Q: How does a binder grip a stretch of β-sheet where aromatic rings lie among small polar side chains? The target is a PEP-CTERM protein-sorting domain-containing protein from Pseudomonadota, and the binder is a nanobody.

Target: MRTCKKTAQAVMGFTVALLAGNALAAIPAPLVGTYLTYTFITDPGLFGTASLVGDDLVFAPTAAFKATSANGAPGFKSQNVIVQVSINDAYLSTLALSSFSLSEGGSYSLSGTSATAGATGYLSALDIEGTTANSLSGSITASGLGVPGTHAWTGAAGIALPGTGWGGADGVVSSVKLTLSNQLFATTGPNSAAEIWKDAVNLHVATSPIPEAETYAMMLAGLGLVGFMARRRARLPA

Starting nanobody: QVQLQESGGGLVQPGGSLRLSCAASGTLEGLPLMGWYRQAPGKERELVASITIDGDANYAESVEGRFTISRDNVKNTLYLQMNSLKPEDTAMYYCRDYQSESWGQGTQVTVSS

A: It has to cover the rings while leaving the polar groups with partners or water. Initially, binder Pro32, Leu33, Tyr98 and Gln99 surround target Phe76, while binder Asn58 hydrogen-bonds to a serine- and threonine-rich patch. Numbering is sequential along each chain, without an antibody scheme. All structures and outcomes here are computed predictions, not laboratory measurements.

Q: What do Asp56Asn, Asn58His and Gln99Thr do to the starting nanobody?

A: They are predicted to impair binding severely. In CDR2, His58 keeps the hydrogen bond to the target's Gly189 backbone but loses those to Ser114 and Thr187, while Asn56 still rests on target Thr116. In CDR3, the shorter Thr99 reaches target Phe76 but no longer Gln183. Either loss could matter. The start remains the incumbent, the best design so far.

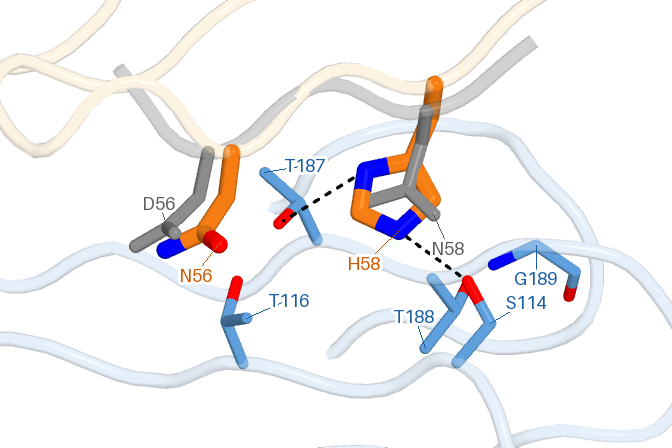
Asn58His and Asp56Asn near target Ser114, Thr116 and Thr187, with old side chains gray, new ones orange and target residues blue. Each close-up shows one of several predicted models, with close polar atoms joined by dashes; the description keeps to bonds found in a majority of the models.

Q: What about Glu29Phe, Asp56Val and Asn58Gln?

A: Predicted affinity increases, and this mutant becomes the incumbent. Phe29 in CDR1 keeps the contact with target Tyr122 and adds Ser137, and Val56 stays on target Thr116. Gln58 retains the hydrogen bonds to target Ser114 and Gly189, but now merely touches Thr187. Replacing two carboxylates with nonpolar groups may make burial cheaper, though no edit is isolated.

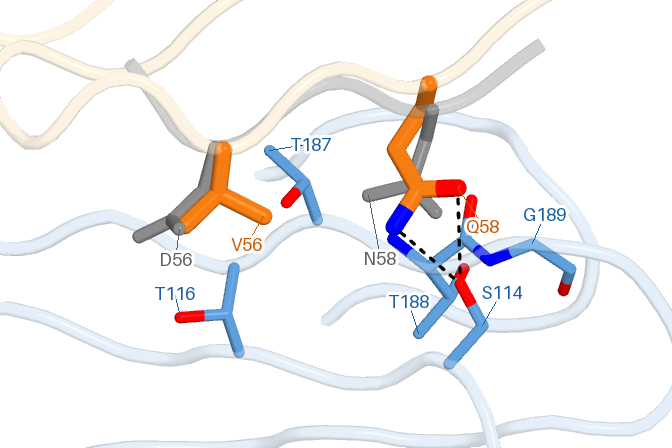
Asn58Gln and Asp56Val beside target Ser114, Thr116, Thr187 and Gly189.

Q: And Thr52Met, Ile53His and Gln58Tyr?

A: Predicted affinity decreases sharply. In the incumbent, Thr52 lies against target Phe185, Ile53 grazes target Thr120, and Gln58 supplies hydrogen bonds. The mutant cannot be placed reliably, so crowding of CDR2 is only a possible explanation.

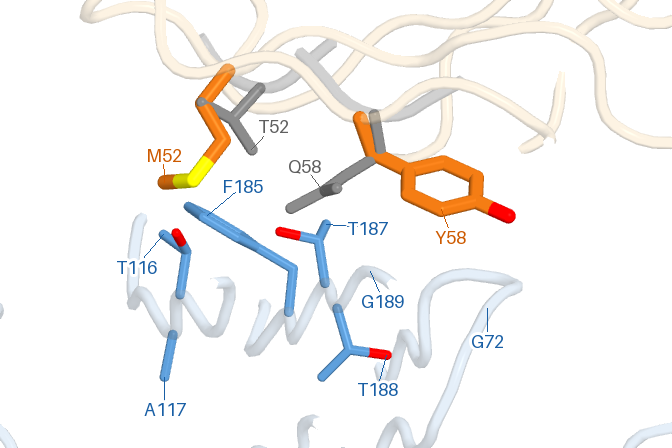
Gln58Tyr and Thr52Met with target Thr116, Phe185 and Thr187.

Q: How do Gln58Ser and Gln99Glu fare?

A: They are predicted to impair binding. Ser58 loses the hydrogen bonds to target Ser114 and Gly189 and only skims that patch, presumably because it is too short. Glu99 keeps glutamine's contacts with target Phe76 and Gln183, although its charge could carry a cost.

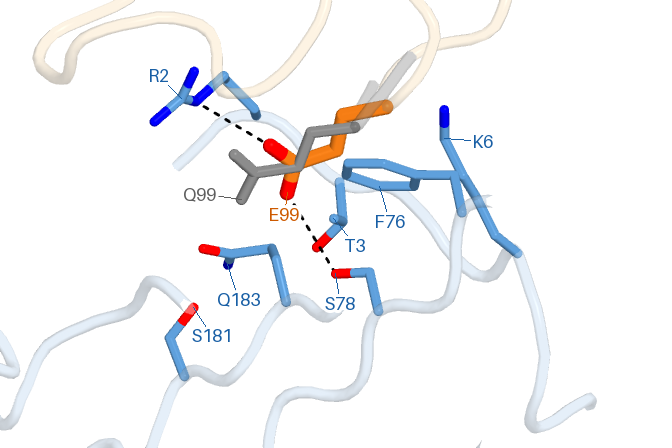
Gln99Glu with target Phe76, Ser78, Ser181 and Gln183.

Q: What happens with Phe29Tyr and Gln58Asn?

A: Predicted affinity is essentially unchanged, so the incumbent stays. Tyr29 still meets target Tyr122 but not Ser137. Asn58 keeps the bond to the target's Gly189 backbone and exchanges Ser114 for Thr187 as a partner. Both positions seem to accept close relatives, unless opposing effects cancel.

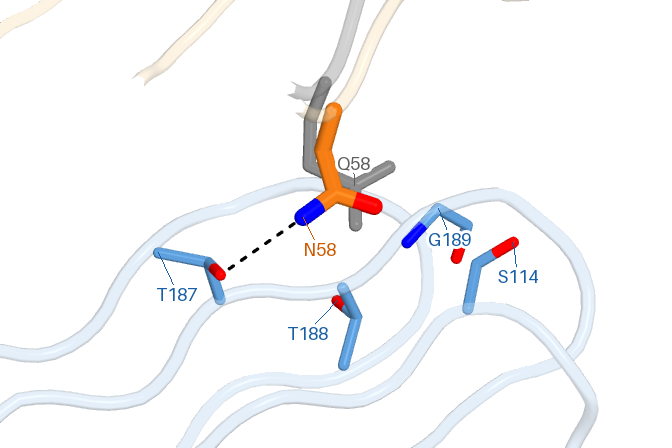
Gln58Asn beside target Ser114, Thr187, Thr188 and Gly189.

Q: What of Thr52Asn, Gln58Ser and Tyr98Leu?

A: This mutant is predicted to impair binding greatly, and its position on the target is uncertain. The incumbent's Tyr98 lies against target Pro74 and Phe76, where leucine offers no flat ring. The edits also shorten side chain 58 and put an amide where Thr52 meets target Phe185, so blame cannot be assigned.

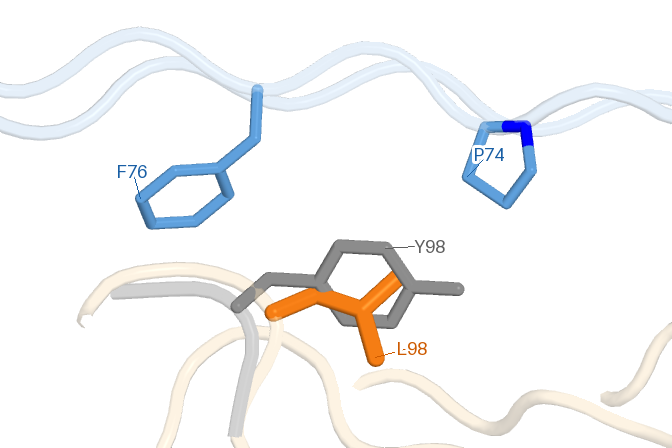
Tyr98Leu, overlaid on the incumbent's pose, with target Pro74 and Phe76.

Q: And Thr52Tyr, Ile53Leu and Tyr98Gln?

A: Predicted affinity decreases steeply, with no dependable bound arrangement to inspect. Tyrosine may be too large for threonine's place beside target Phe185, and glutamine may cover target Pro74 and Phe76 poorly. The part played by Leu53 is unknown.

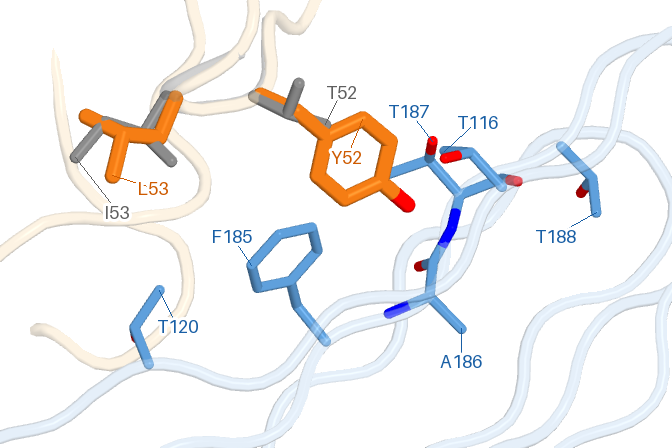
Thr52Tyr and Ile53Leu, overlaid on the incumbent's pose, near target Thr120 and Phe185.

Q: What do Leu33Trp and Ser50Asn do?

A: They are predicted to impair binding severely. The incumbent's Leu33 sits against target Phe76 and Thr187, and its Ser50 brushes target Pro74 and Thr187. Enlarging both might overfill this space, but the new contacts are too uncertain to tell.

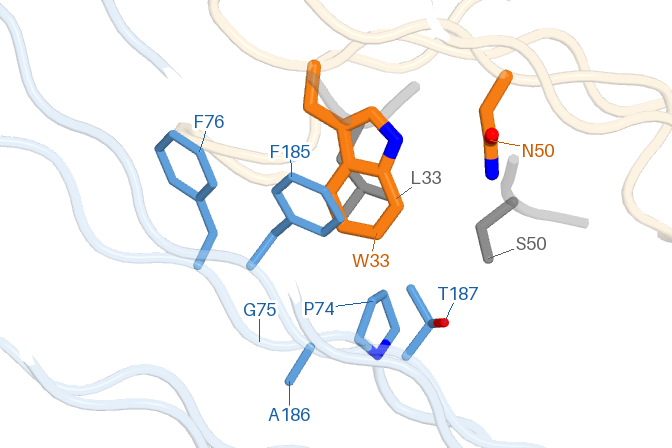
Leu33Trp and Ser50Asn with target Pro74, Phe76 and Thr187.

Q: How about Leu33Gly, Val56Leu and Tyr98Thr?

A: There is a large decrease in predicted affinity, and no trustworthy complex emerges. Shrinking binder residues 33 and 98 plausibly strips nonpolar cover from target Phe76. The effect of lengthening Val56, which meets target Thr116, cannot be separated out.

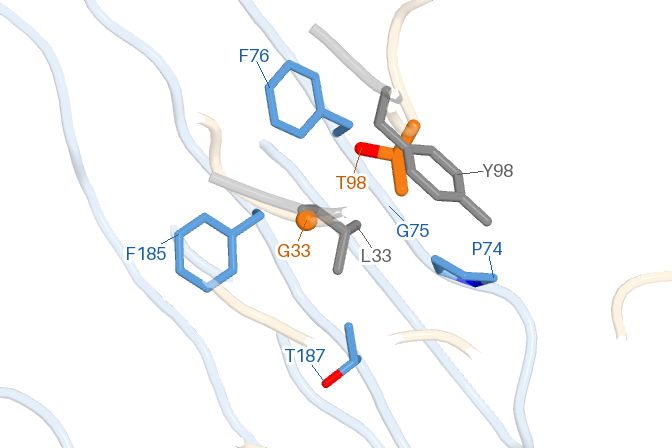
Tyr98Thr and Leu33Gly, overlaid on the incumbent's pose, near target Pro74, Phe76 and Thr187.

Q: What follows from Phe29Trp and Pro32Tyr?

A: Predicted affinity decreases greatly. The incumbent's Pro32 nestles among target Phe76, Thr120, Gln183 and Phe185, with its Phe29 on target Tyr122. Larger rings may not fit, and losing proline may loosen CDR1, but the mutant's placement is unresolved.

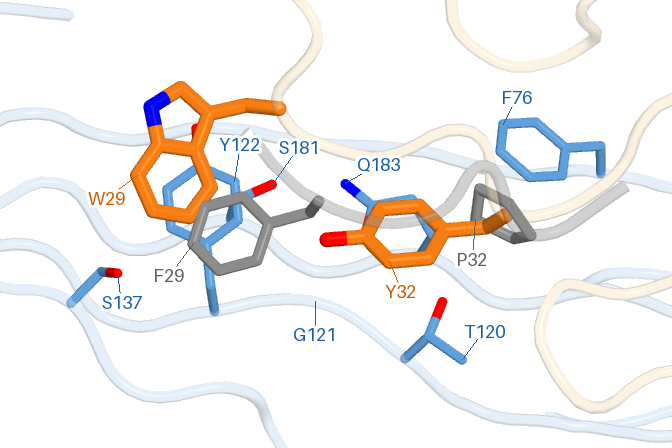
Pro32Tyr and Phe29Trp with target Phe76, Thr120, Tyr122 and Gln183.

Q: And Leu33Phe with Tyr98Ile?

A: The pair is predicted to impair binding heavily, leaving no reliable view of its contacts. Both original residues touch target Phe76 and both replacements are hydrophobic, which suggests that shape matters here as well as nonpolar character.

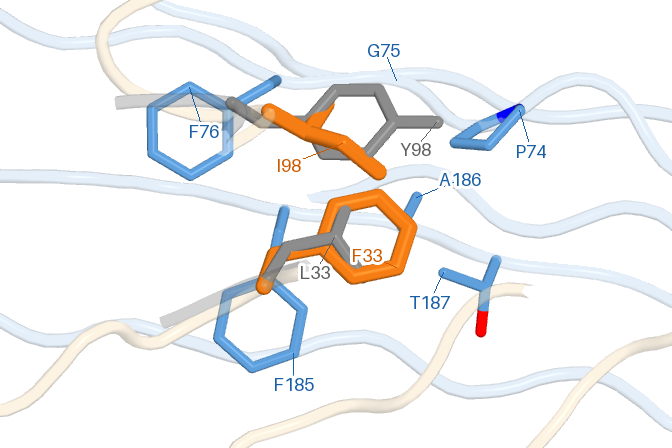
Leu33Phe and Tyr98Ile, overlaid on the incumbent's pose, beside target Pro74, Phe76 and Thr187.

Q: What about Leu33Val with Tyr98Arg?

A: Predicted affinity decreases sharply, and the binding mode is again unclear. Valine may fall short of target Phe76 and Thr187, while arginine would bring a charge to the nonpolar surface of target Pro74 and Phe76.

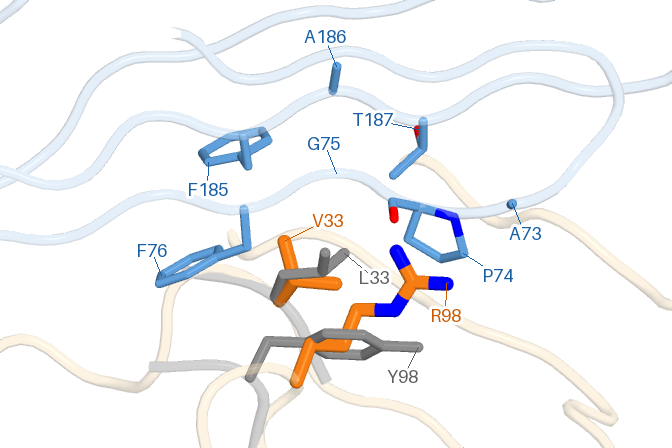
Tyr98Arg and Leu33Val, overlaid on the incumbent's pose, with target Pro74, Phe76 and Thr187.

Q: How do Leu28Pro and Ser50Thr fare?

A: They are predicted to improve binding, and both join the incumbent. Thr50 settles against target Pro74, which serine only brushes, perhaps because the added methyl fills a gap. Binder residue 28 has no lasting target contact before or after, though proline might steady CDR1. Either edit could be responsible.

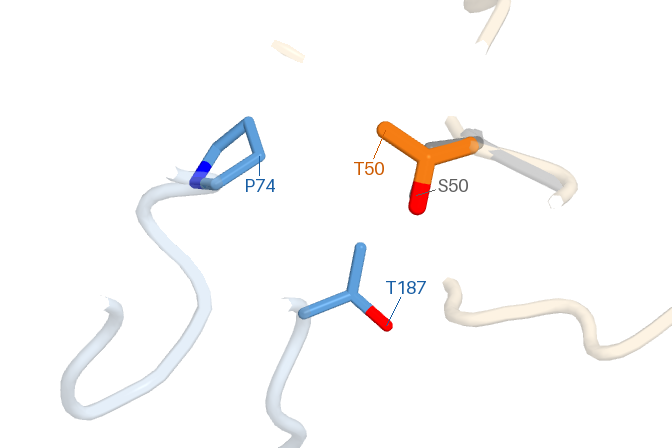
Ser50Thr beside target Pro74 and Thr187.

Q: What happens with Gly30Pro and Met34Leu?

A: Predicted affinity increases, making this mutant the incumbent. Contacts do not explain the gain, since neither CDR1 position consistently touches the target in either design. Proline may restrict the loop to a suitable shape, or leucine may adjust the nanobody's internal packing.

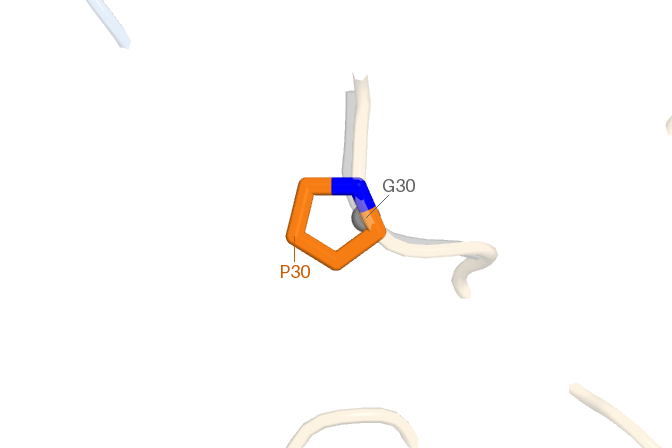
Gly30Pro, with no target residue near enough to be drawn.

Q: And Gln58His with Tyr98Ile?

A: They are predicted to impair binding severely. His58 hydrogen-bonds to target Ser114, Thr116 and Thr187 but loses glutamine's bond to the Gly189 backbone. Ile98 keeps target Pro74 and loses Phe76. The added hydrogen bonds apparently fail to offset one or both losses.

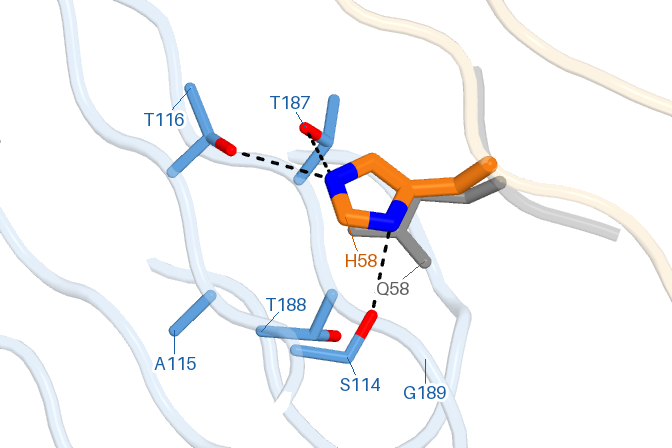
Gln58His among target Ser114, Thr116, Thr187 and Gly189.

Q: Which design comes out best overall?

A: It is the incumbent carrying Leu28Pro, Glu29Phe, Gly30Pro, Met34Leu, Ser50Thr, Asp56Val and Asn58Gln. Its predicted affinity is far above the start's, and its interface is modelled with confidence.

Final nanobody: QVQLQESGGGLVQPGGSLRLSCAASGTPFPLPLLGWYRQAPGKERELVATITIDGVAQYAESVEGRFTISRDNVKNTLYLQMNSLKPEDTAMYYCRDYQSESWGQGTQVTVSS

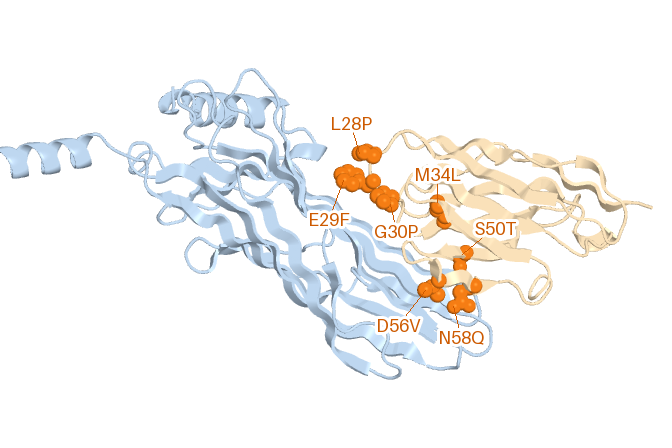
The whole final complex, with the target pale blue, the binder pale orange and side chains that differ from the start as orange spheres.

Q: What does this target want from a binder?

A: The predictions favor a closely fitted nonpolar center. Binder Pro32, Leu33, Tyr98 and Gln99 enclose target Phe76, binder Leu47, Thr50 and Tyr98 meet target Pro74, and binder Thr52 and Ile53 cover target Phe185.

Around that center, they favor an aromatic ring at binder position 29 against target Tyr122, a small nonpolar residue at 56 against target Thr116, and an amide at 58 that reaches the target's Gly189 backbone and a nearby hydroxyl. Prolines at binder positions 28 and 30, and leucine at 34, accompany gains without steady contact.

They disfavor combinations that replace the binder's Pro32, Leu33, Thr52 or Tyr98, or that put serine, histidine or tyrosine at 58. Because every mutant carries several edits, these preferences for individual positions remain inferences.